# Fitting a nanobody to a helical patch on a Fido domain protein

This site asks a binder to cover a nonpolar patch while accommodating the charges around it. Leucine, isoleucine and alanine side chains lie along the target's helices, interspersed with acidic residues and arginines that are costly to bury without partners. The target is a Fido domain-containing protein from unclassified Candidatus Naiadarchaeales, and the binder is a nanobody (VHH).

Target sequence: MKFGLKKGDVLEINRALGGNLRSESSLDFAFTAAAEKSDRRKLALLWRAILIDHPFDDANKRTVAAITRLYAQAKGLKIEPNRLAKEILNVSKNNIHDLKTVERRIKYATTGN

Starting nanobody: QVQLQESGGGLVQPGGSLRLSCAASGRTGDIIFMSWFRQAPGKEREFVAVALKIYEMTFYADSVQGRFTVSRDDAKNTVYLQMNSLKPEDTAVYYCAIRVRLGGSSSTTYWGQGTQVTVSS

Folding the sequences together gives this model.
Amino acid sequence: MKFGLKKGDVLEINRALGGNLRSESSLDFAFTAAAEKSDRRKLALLWRAILIDHPFDDANKRTVAAITRLYAQAKGLKIEPNRLAKEILNVSKNNIHDLKTVERRIKYATTGN
Amino acid sequence: QVQLQESGGGLVQPGGSLRLSCAASGRTGDIIFMSWFRQAPGKEREFVAVALKIYEMTFYADSVQGRFTVSRDDAKNTVYLQMNSLKPEDTAVYYCAIRVRLGGSSSTTYWGQGTQVTVSS
């Protein structure tokens, strides 16, 4: 199954979790940069845009967790819950900008069946 | 244009269970999500649980994970919150919220009036 989130979907997921959009610029850049990239690269761009630039006033980490669950479901992968929580925190606290590194952390938190 | 009616609140002992319901009436249209929030006296309203239409996913606040279950009956435009293993800390007014797509890119959120849940021995 293809991972096909649009910007509007991300905004609605954040709103559902109790947040509101504060600034669009990081998300706009991420969706532009994600054009024609792999699904894991698209997700990595969203991790970076949300965990580091905080486009929302609340629920930035929970939004990333939610969209990662959607990615795993679309790809037939399993979530390792403790790994996911740890890696989201690591990317956020350490301002990890390198997309290859973010992709490896996503892979570590999502496993094949 | 959409009216929400919560029900199922009440007084229960610690360890007990309650099931909240929130029925939507009127022009509900395309529902994006149905969710529960709560507000204890002197505190801000906080997120409890949500049922998203996208991928039919559910999410919970950490404080209720494993004890509460959100579900929806789309034929009845109703969202439920099954609350098990209730604690005094769960005492609050519980609000349902339903976000609907109105058309084009326009969306809005409707809120119920709330139902009281009191967990006390």
């Amino acid at each position: 199954m293809k991972f096909g989130l649009k910007k509007g979907d991300v905004l609605e997921i954040n709103r559902a979790l109790g947040g509101n959009l504060r600034s669009e610029s990081s998300l706009d850049f991420a969706f532009t940069a994600a054009a024609e990239k792999s699904d894991r690269r698209k997700l990595a761009l969203l991790w970076r845009a949300i965990l580091i630039d905080h486009p929302f006033d609340d629920a930035n980490k929970r939004t990333v967790a939610a969209i990662t669950r959607l990615y795993a479901q679309a790809k037939g992968l399993k979530i390792e819950p403790n790994r996911l929580a740890k890696e989201i925190l690591n990317v956020s606290k350490n301002n990890i900008h390198d997309l290859k590194t973010v992709e490896r952390r996503i892979k570590y938190a999502t496993t094949g069946n | 244009q959409v009216q929400l009616q919560e029900s199922g609140g009440g007084l229960v002992q610690p360890g007990g269970s309650l099931r909240l319901s929130c029925a939507a009436s009127g022009r509900t249209g395309d529902i994006i999500f149905m969710s529960w929030f709560r507000q204890a006296p002197g505190k801000e309203r906080e997120f409890v649980a949500v049922a998203l239409k996208i991928y039919e996913m559910t999410f919970y606040a950490d404080s209720v994970q494993g004890r509460f279950t959100v579900s929806r009956d789309d034929a009845k435009n109703t969202v439920y919150l099954q609350m098990n293993s209730l604690k005094p800390e769960d005492t609050a007014v519980y609000y349902c919220a339903i976000r609907v797509r109105l058309g084009g890119s326009s969306s809005t959120t409707y809120w119920g009036q709330g139902t009281q849940v009191t967990v006390s021995s």

Numbering runs sequentially along each chain and follows no antibody scheme. However plausible, all structures and binding effects here are computed, not measured. Each trial modifies the baseline, meaning the best design so far.

## Trial 1: I32L

Binder Ile32, in CDR1, rests against target Glu12. Set against the baseline, the I32L variant is predicted to bind less well. No reliable pose emerges, so its contacts are unknown. Leucine only moves the branch point outward, which suggests that shape matters here.

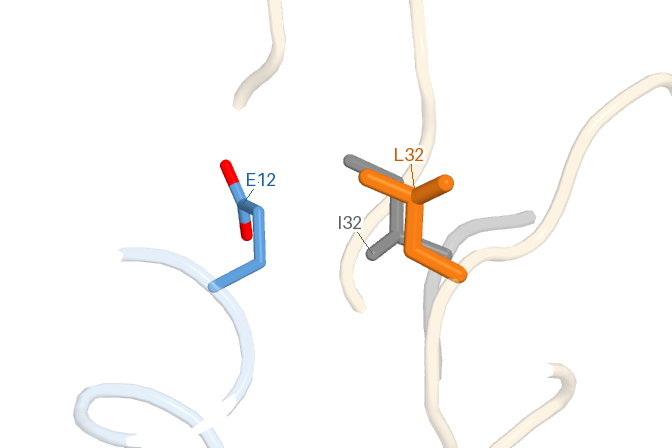
I32L beside target Glu12, with the old side chain gray, the new one orange and target residues blue. In every panel, a dashed line is a polar contact in that particular model; the text counts only contacts that most of the models share.

## Trial 2: R99W

Binder Arg99, in CDR3, forms a salt bridge with target Glu12 and lies against the like-charged target Arg15. The predicted binding outlook for R99W is strongly negative. The complex cannot be modelled with confidence. A bulky, rigid indole may fit poorly between these charged side chains.

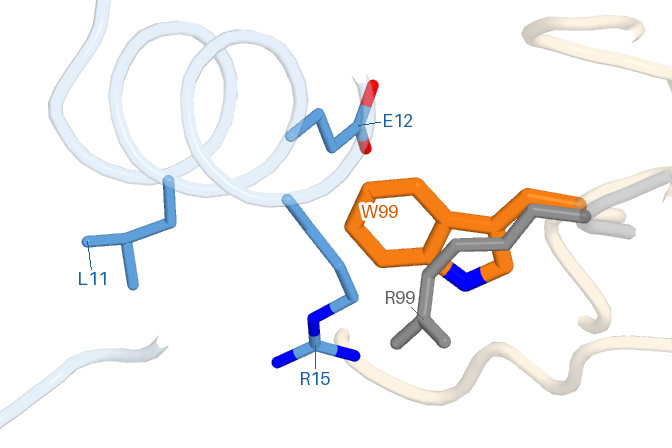
R99W with target Leu11, Glu12 and Arg15.

## Trial 3: I32M

I32M replaces the binder isoleucine touching target Glu12 with a flexible, unbranched chain. The change is expected to weaken the complex. The pose is again uncertain. Like leucine, methionine lacks a branch next to the backbone, which may help hold CDR1 in shape.

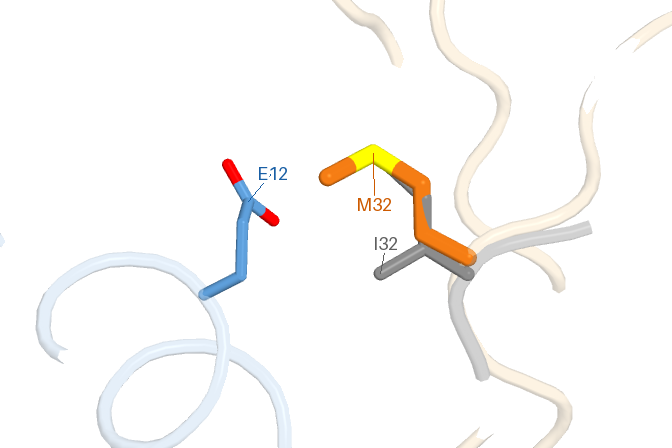
I32M beside target Glu12.

## Trial 4: F33L

Binder Phe33, in CDR1, lies against target Arg15 and Ala16. For F33L versus the baseline, predicted binding is far worse. No dependable placement is found. Leucine stays hydrophobic but probably cannot replace a flat ring against the helix.

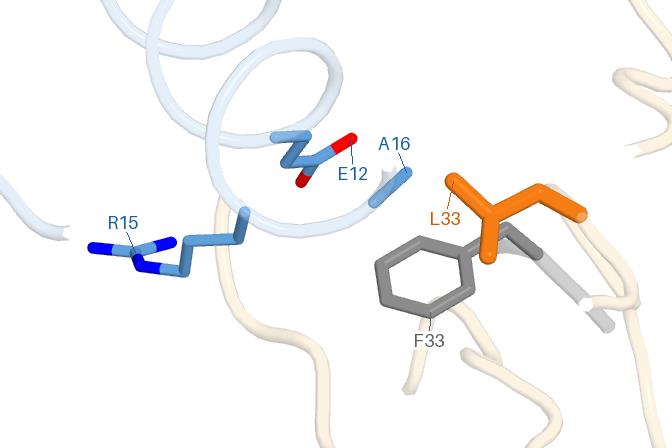
F33L with target Glu12, Arg15 and Ala16.

## Trial 5: T58E

Binder Thr58, in CDR2, makes a backbone hydrogen bond to target Arg69. The T58E variant is indistinguishable from the baseline in predicted binding. Glu58 only grazes Arg69 and forms no salt bridge, so the added charge apparently finds no partner. The baseline keeps threonine.

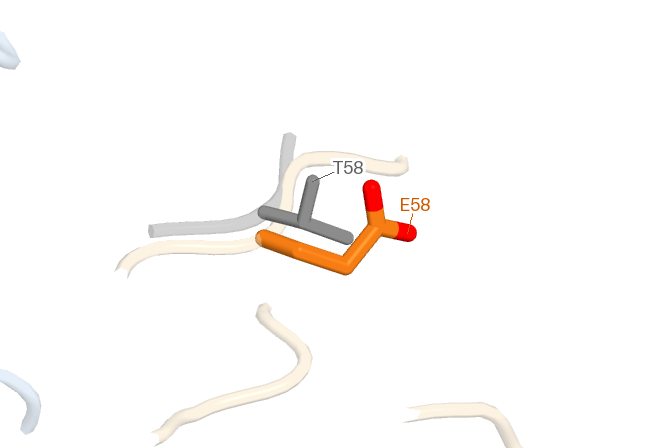
T58E, with no target residue close enough to be drawn.

## Trial 6: I32V

I32V shortens the binder side chain that meets target Glu12. The computed binding outlook is roughly neutral. Val32 retains the contact. Valine shares isoleucine's β-branch, so that feature seems to matter more than length. With nothing gained, Ile32 stays.

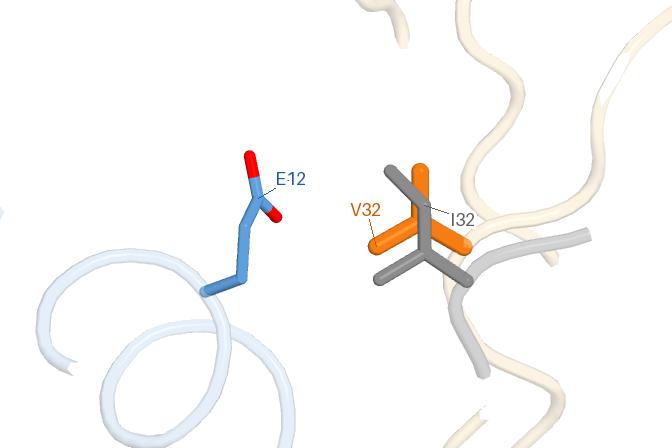
I32V beside target Glu12.

## Trial 7: L52F

Binder Leu52, in CDR2, only brushes target Ile13 and Ala16. L52F is expected to loosen the complex. Phe52 does settle against both residues, so the contacts do not explain the loss. The baseline is still the starting design.

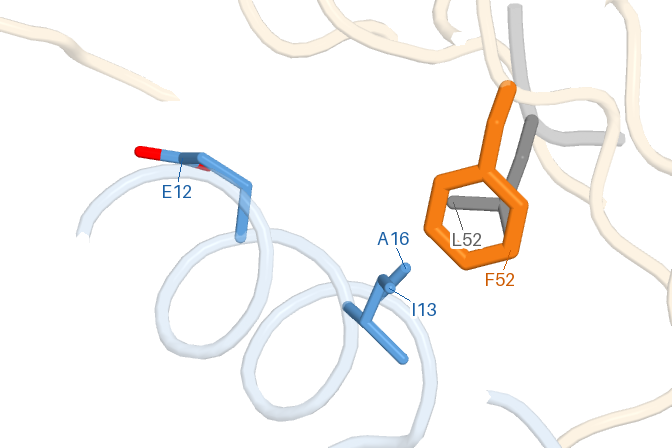
L52F with target Glu12, Ile13 and Ala16.

## Trial 8: I54H

Binder Ile54, in CDR2, leans on target Asp9. Against the baseline, I54H comes out worse in predicted binding. There is no trustworthy pose to inspect. Histidine could in principle hydrogen-bond to aspartate, but its polar ring may suit this loop less than isoleucine does.

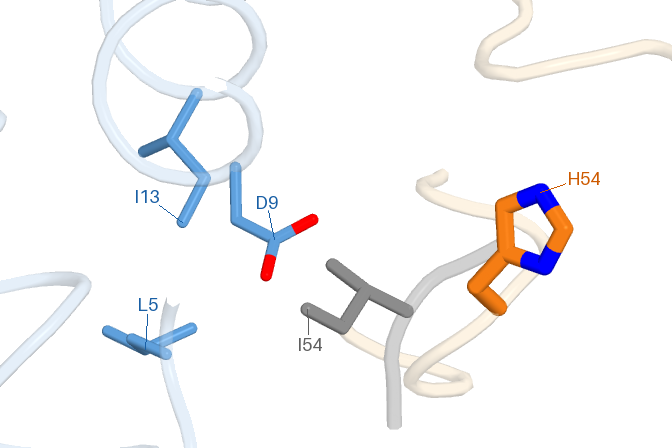
I54H, laid onto the earlier design's pose, with target Leu5, Asp9 and Ile13.

## Trial 9: T109K

Binder Thr109, in CDR3, makes marginal contact with target Arg15. The T109K variant is modelled as inferior to the baseline in binding. Its placement is unresolved, although repulsion between the lysine and Arg15 is a reasonable guess.

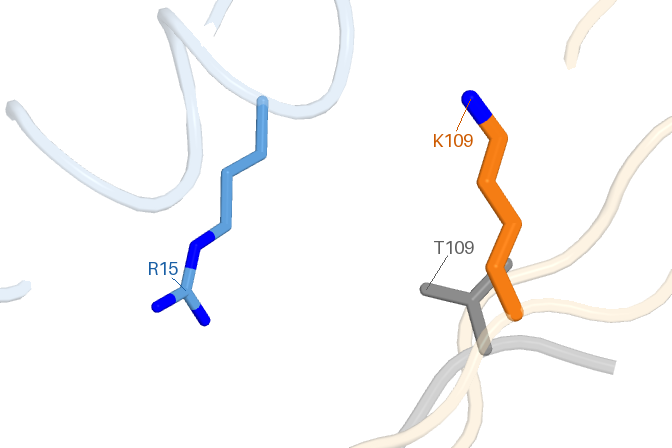
T109K beside target Arg15.

## Trial 10: F33V

F33V puts a small, branched side chain where the binder's ring meets target Arg15 and Ala16. The predicted outlook for binding is sharply negative. As with leucine, no credible pose results, reinforcing the inference that this position needs a broad aromatic surface.

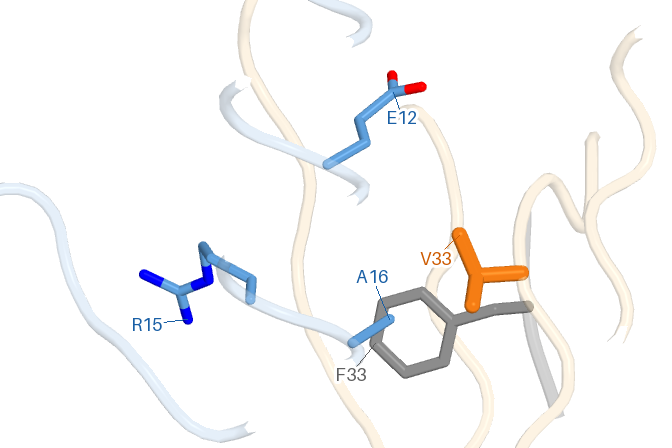
F33V with target Glu12, Arg15 and Ala16.

## Trial 11: F33W

F33W exchanges the same binder ring, against target Arg15 and Ala16, for an indole. The change is expected to strengthen the complex. Trp33 keeps both contacts, extends onto target Glu12, and hydrogen-bonds to that residue's side chain and backbone. Indole likely suits this spot because it combines a wide face with an NH donor. F33W enters the baseline.

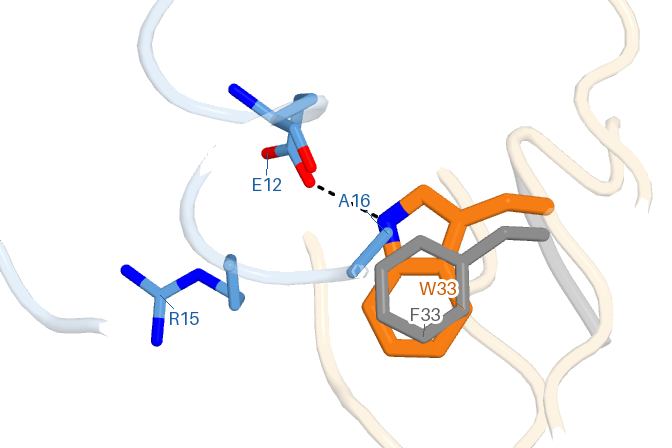
F33W with target Glu12, Arg15 and Ala16.

## Trial 12: R99S

Binder Arg99 still pairs with target Glu12 while sitting close to target Arg15. For R99S versus the Trp33 baseline, predicted binding is better.

Ser99 hydrogen-bonds to Glu12, and binder Ser107 now does too. In CDR2, Ile54 shifts from target Asp9 to Leu70, Tyr55 trades its backbone hydrogen bond to target Gln73 for packing, and Phe59 leaves target Leu70. Relief of crowding and of repulsion from Arg15 may outweigh the lost salt bridge. Tryptophan also removed the charge, so being small and polar probably matters. R99S is carried forward.

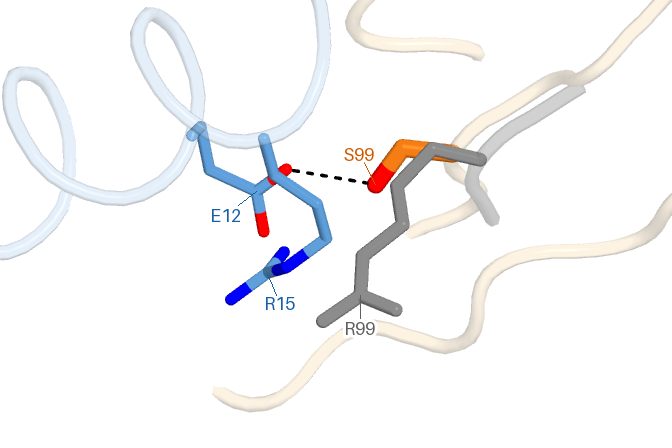
R99S with target Glu12 and Arg15.

## Trial 13: M57W

Binder Met57, in CDR2, lies across target Arg69 and Leu70. The M57W variant is predicted to bind far less well than the baseline. Trp57 touches the same residues and binder Val50 gains target Ala16, but binder Ile54 loses target Leu70 and Tyr55 loses target Ala74. The indole may be too large for the loop to seat well, though these shifts hardly explain so large a drop.

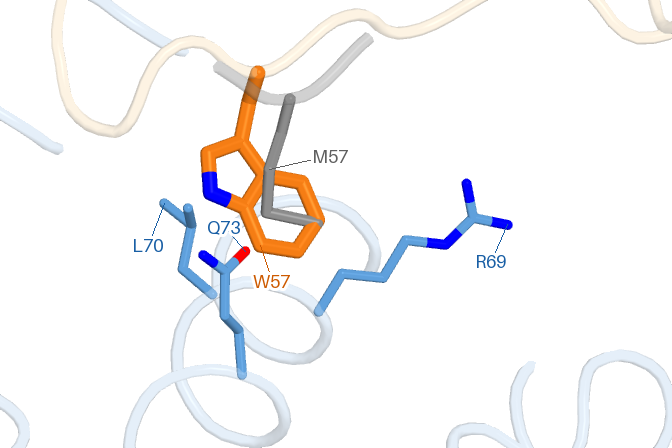
M57W with target Arg69, Leu70 and Gln73.

## Trial 14: L52F and M57F

Binder Leu52 skims target Ile13, Ala16 and Leu70, while binder Met57 covers target Arg69 and Leu70. With both changed to phenylalanine, the predicted binding outlook is positive.

Phe52 sits against Ile13 and Ala16, and Phe57 reaches target Ala66 as well as Arg69 and Leu70. Binder Val50 and Phe59 gain target Ala16 and Leu17, respectively. Binder Tyr55 swaps packing on target Gln73 for a backbone hydrogen bond, and Ile54 releases Leu70.

The rings plausibly fill the nonpolar surface between the helices. L52F alone was unfavorable on an earlier baseline and M57F is untested alone, so neither can take the credit. Both join the baseline.

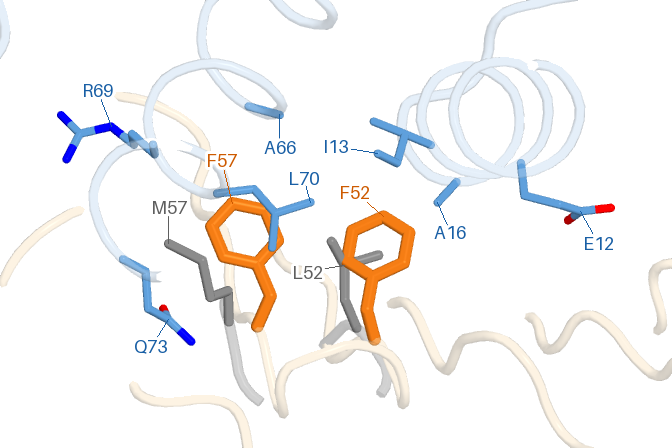
L52F and M57F with target Glu12, Ile13, Ala16, Ala66, Arg69, Leu70 and Gln73.

## Trial 15: F57N

Binder Phe57 spans target Ala66, Arg69 and Leu70. F57N is expected to weaken the complex greatly. Asn57 keeps Leu70 and hydrogen-bonds to target Gln73, but gives up Ala66 and Arg69. Binder Ile54 and Tyr55 regain packing on Leu70 and Gln73, respectively. These gains apparently cannot replace a well-sized hydrophobic side chain, and Phe57 stays.

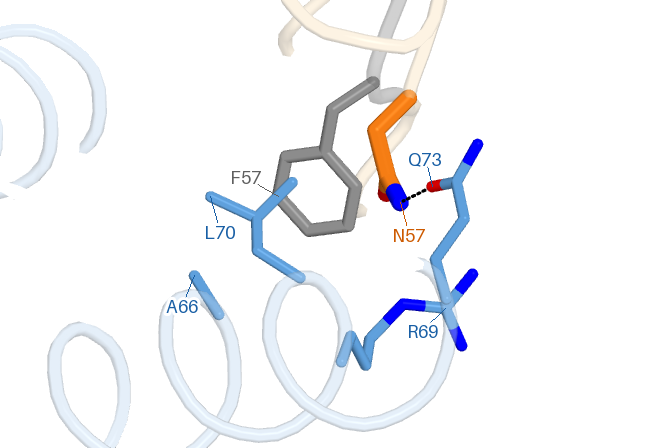
F57N with target Ala66, Arg69, Leu70 and Gln73.

## Trial 16: W33N and F52Q

Binder Trp33 hydrogen-bonds to target Glu12 and covers Glu12, Arg15 and Ala16, while binder Phe52 meets target Ile13 and Ala16. With W33N and F52Q together, predicted binding is far worse than the baseline. The model yields no convincing pose. Swapping both rings for amides probably strips away too much packing, but the individual effects cannot be separated.

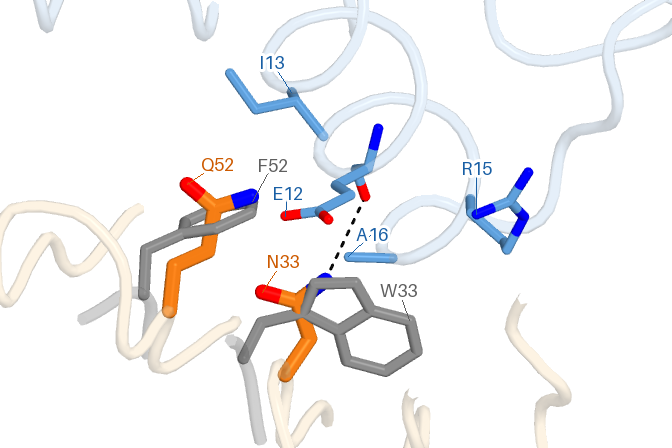
W33N and F52Q with target Glu12, Ile13, Arg15 and Ala16.

## The resulting design

The best design overall comes from trial 14 and carries F33W, L52F, M57F and R99S. It is predicted to bind far better than the starting nanobody, and its interface is modelled with confidence.

Final nanobody: QVQLQESGGGLVQPGGSLRLSCAASGRTGDIIWMSWFRQAPGKEREFVAVAFKIYEFTFYADSVQGRFTVSRDDAKNTVYLQMNSLKPEDTAVYYCAISVRLGGSSSTTYWGQGTQVTVSS

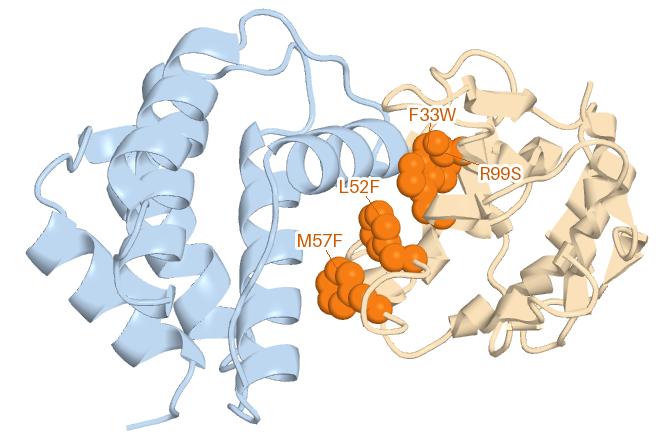
The whole final complex, with the target pale blue, the binder pale orange and the side chains that differ from the start as orange spheres.

## What this target wants from a binder

The predictions favor aromatic cover for the target's nonpolar patch. At binder position 33, tryptophan does best, lying over target Arg15 and Ala16 while hydrogen-bonding to Glu12. Phenylalanines at binder positions 52 and 57, favored as a pair, cover target Ile13, Ala16, Ala66, Arg69 and Leu70. The binder's unvaried Phe37, Phe47 and Phe59 surround target Leu17, with Val50 on Ala16 and Tyr55 on Leu70.

At the charged edge, the models favor small hydroxyl side chains. Binder Ser99 and Ser107 hydrogen-bond to target Glu12, and Ser107 and Thr109 to Arg15, although only Ser99 is shown by a trial to improve the prediction. Binder position 32 prefers a β-branched isoleucine or valine.

The predictions argue against aliphatic replacements at binder position 33, tryptophan at 57 or 99, asparagine at 57, histidine at 54 and positive charge near target Arg15. An added contact or a salt bridge does not by itself mean better predicted binding, since each side chain must also suit the space and charges around it.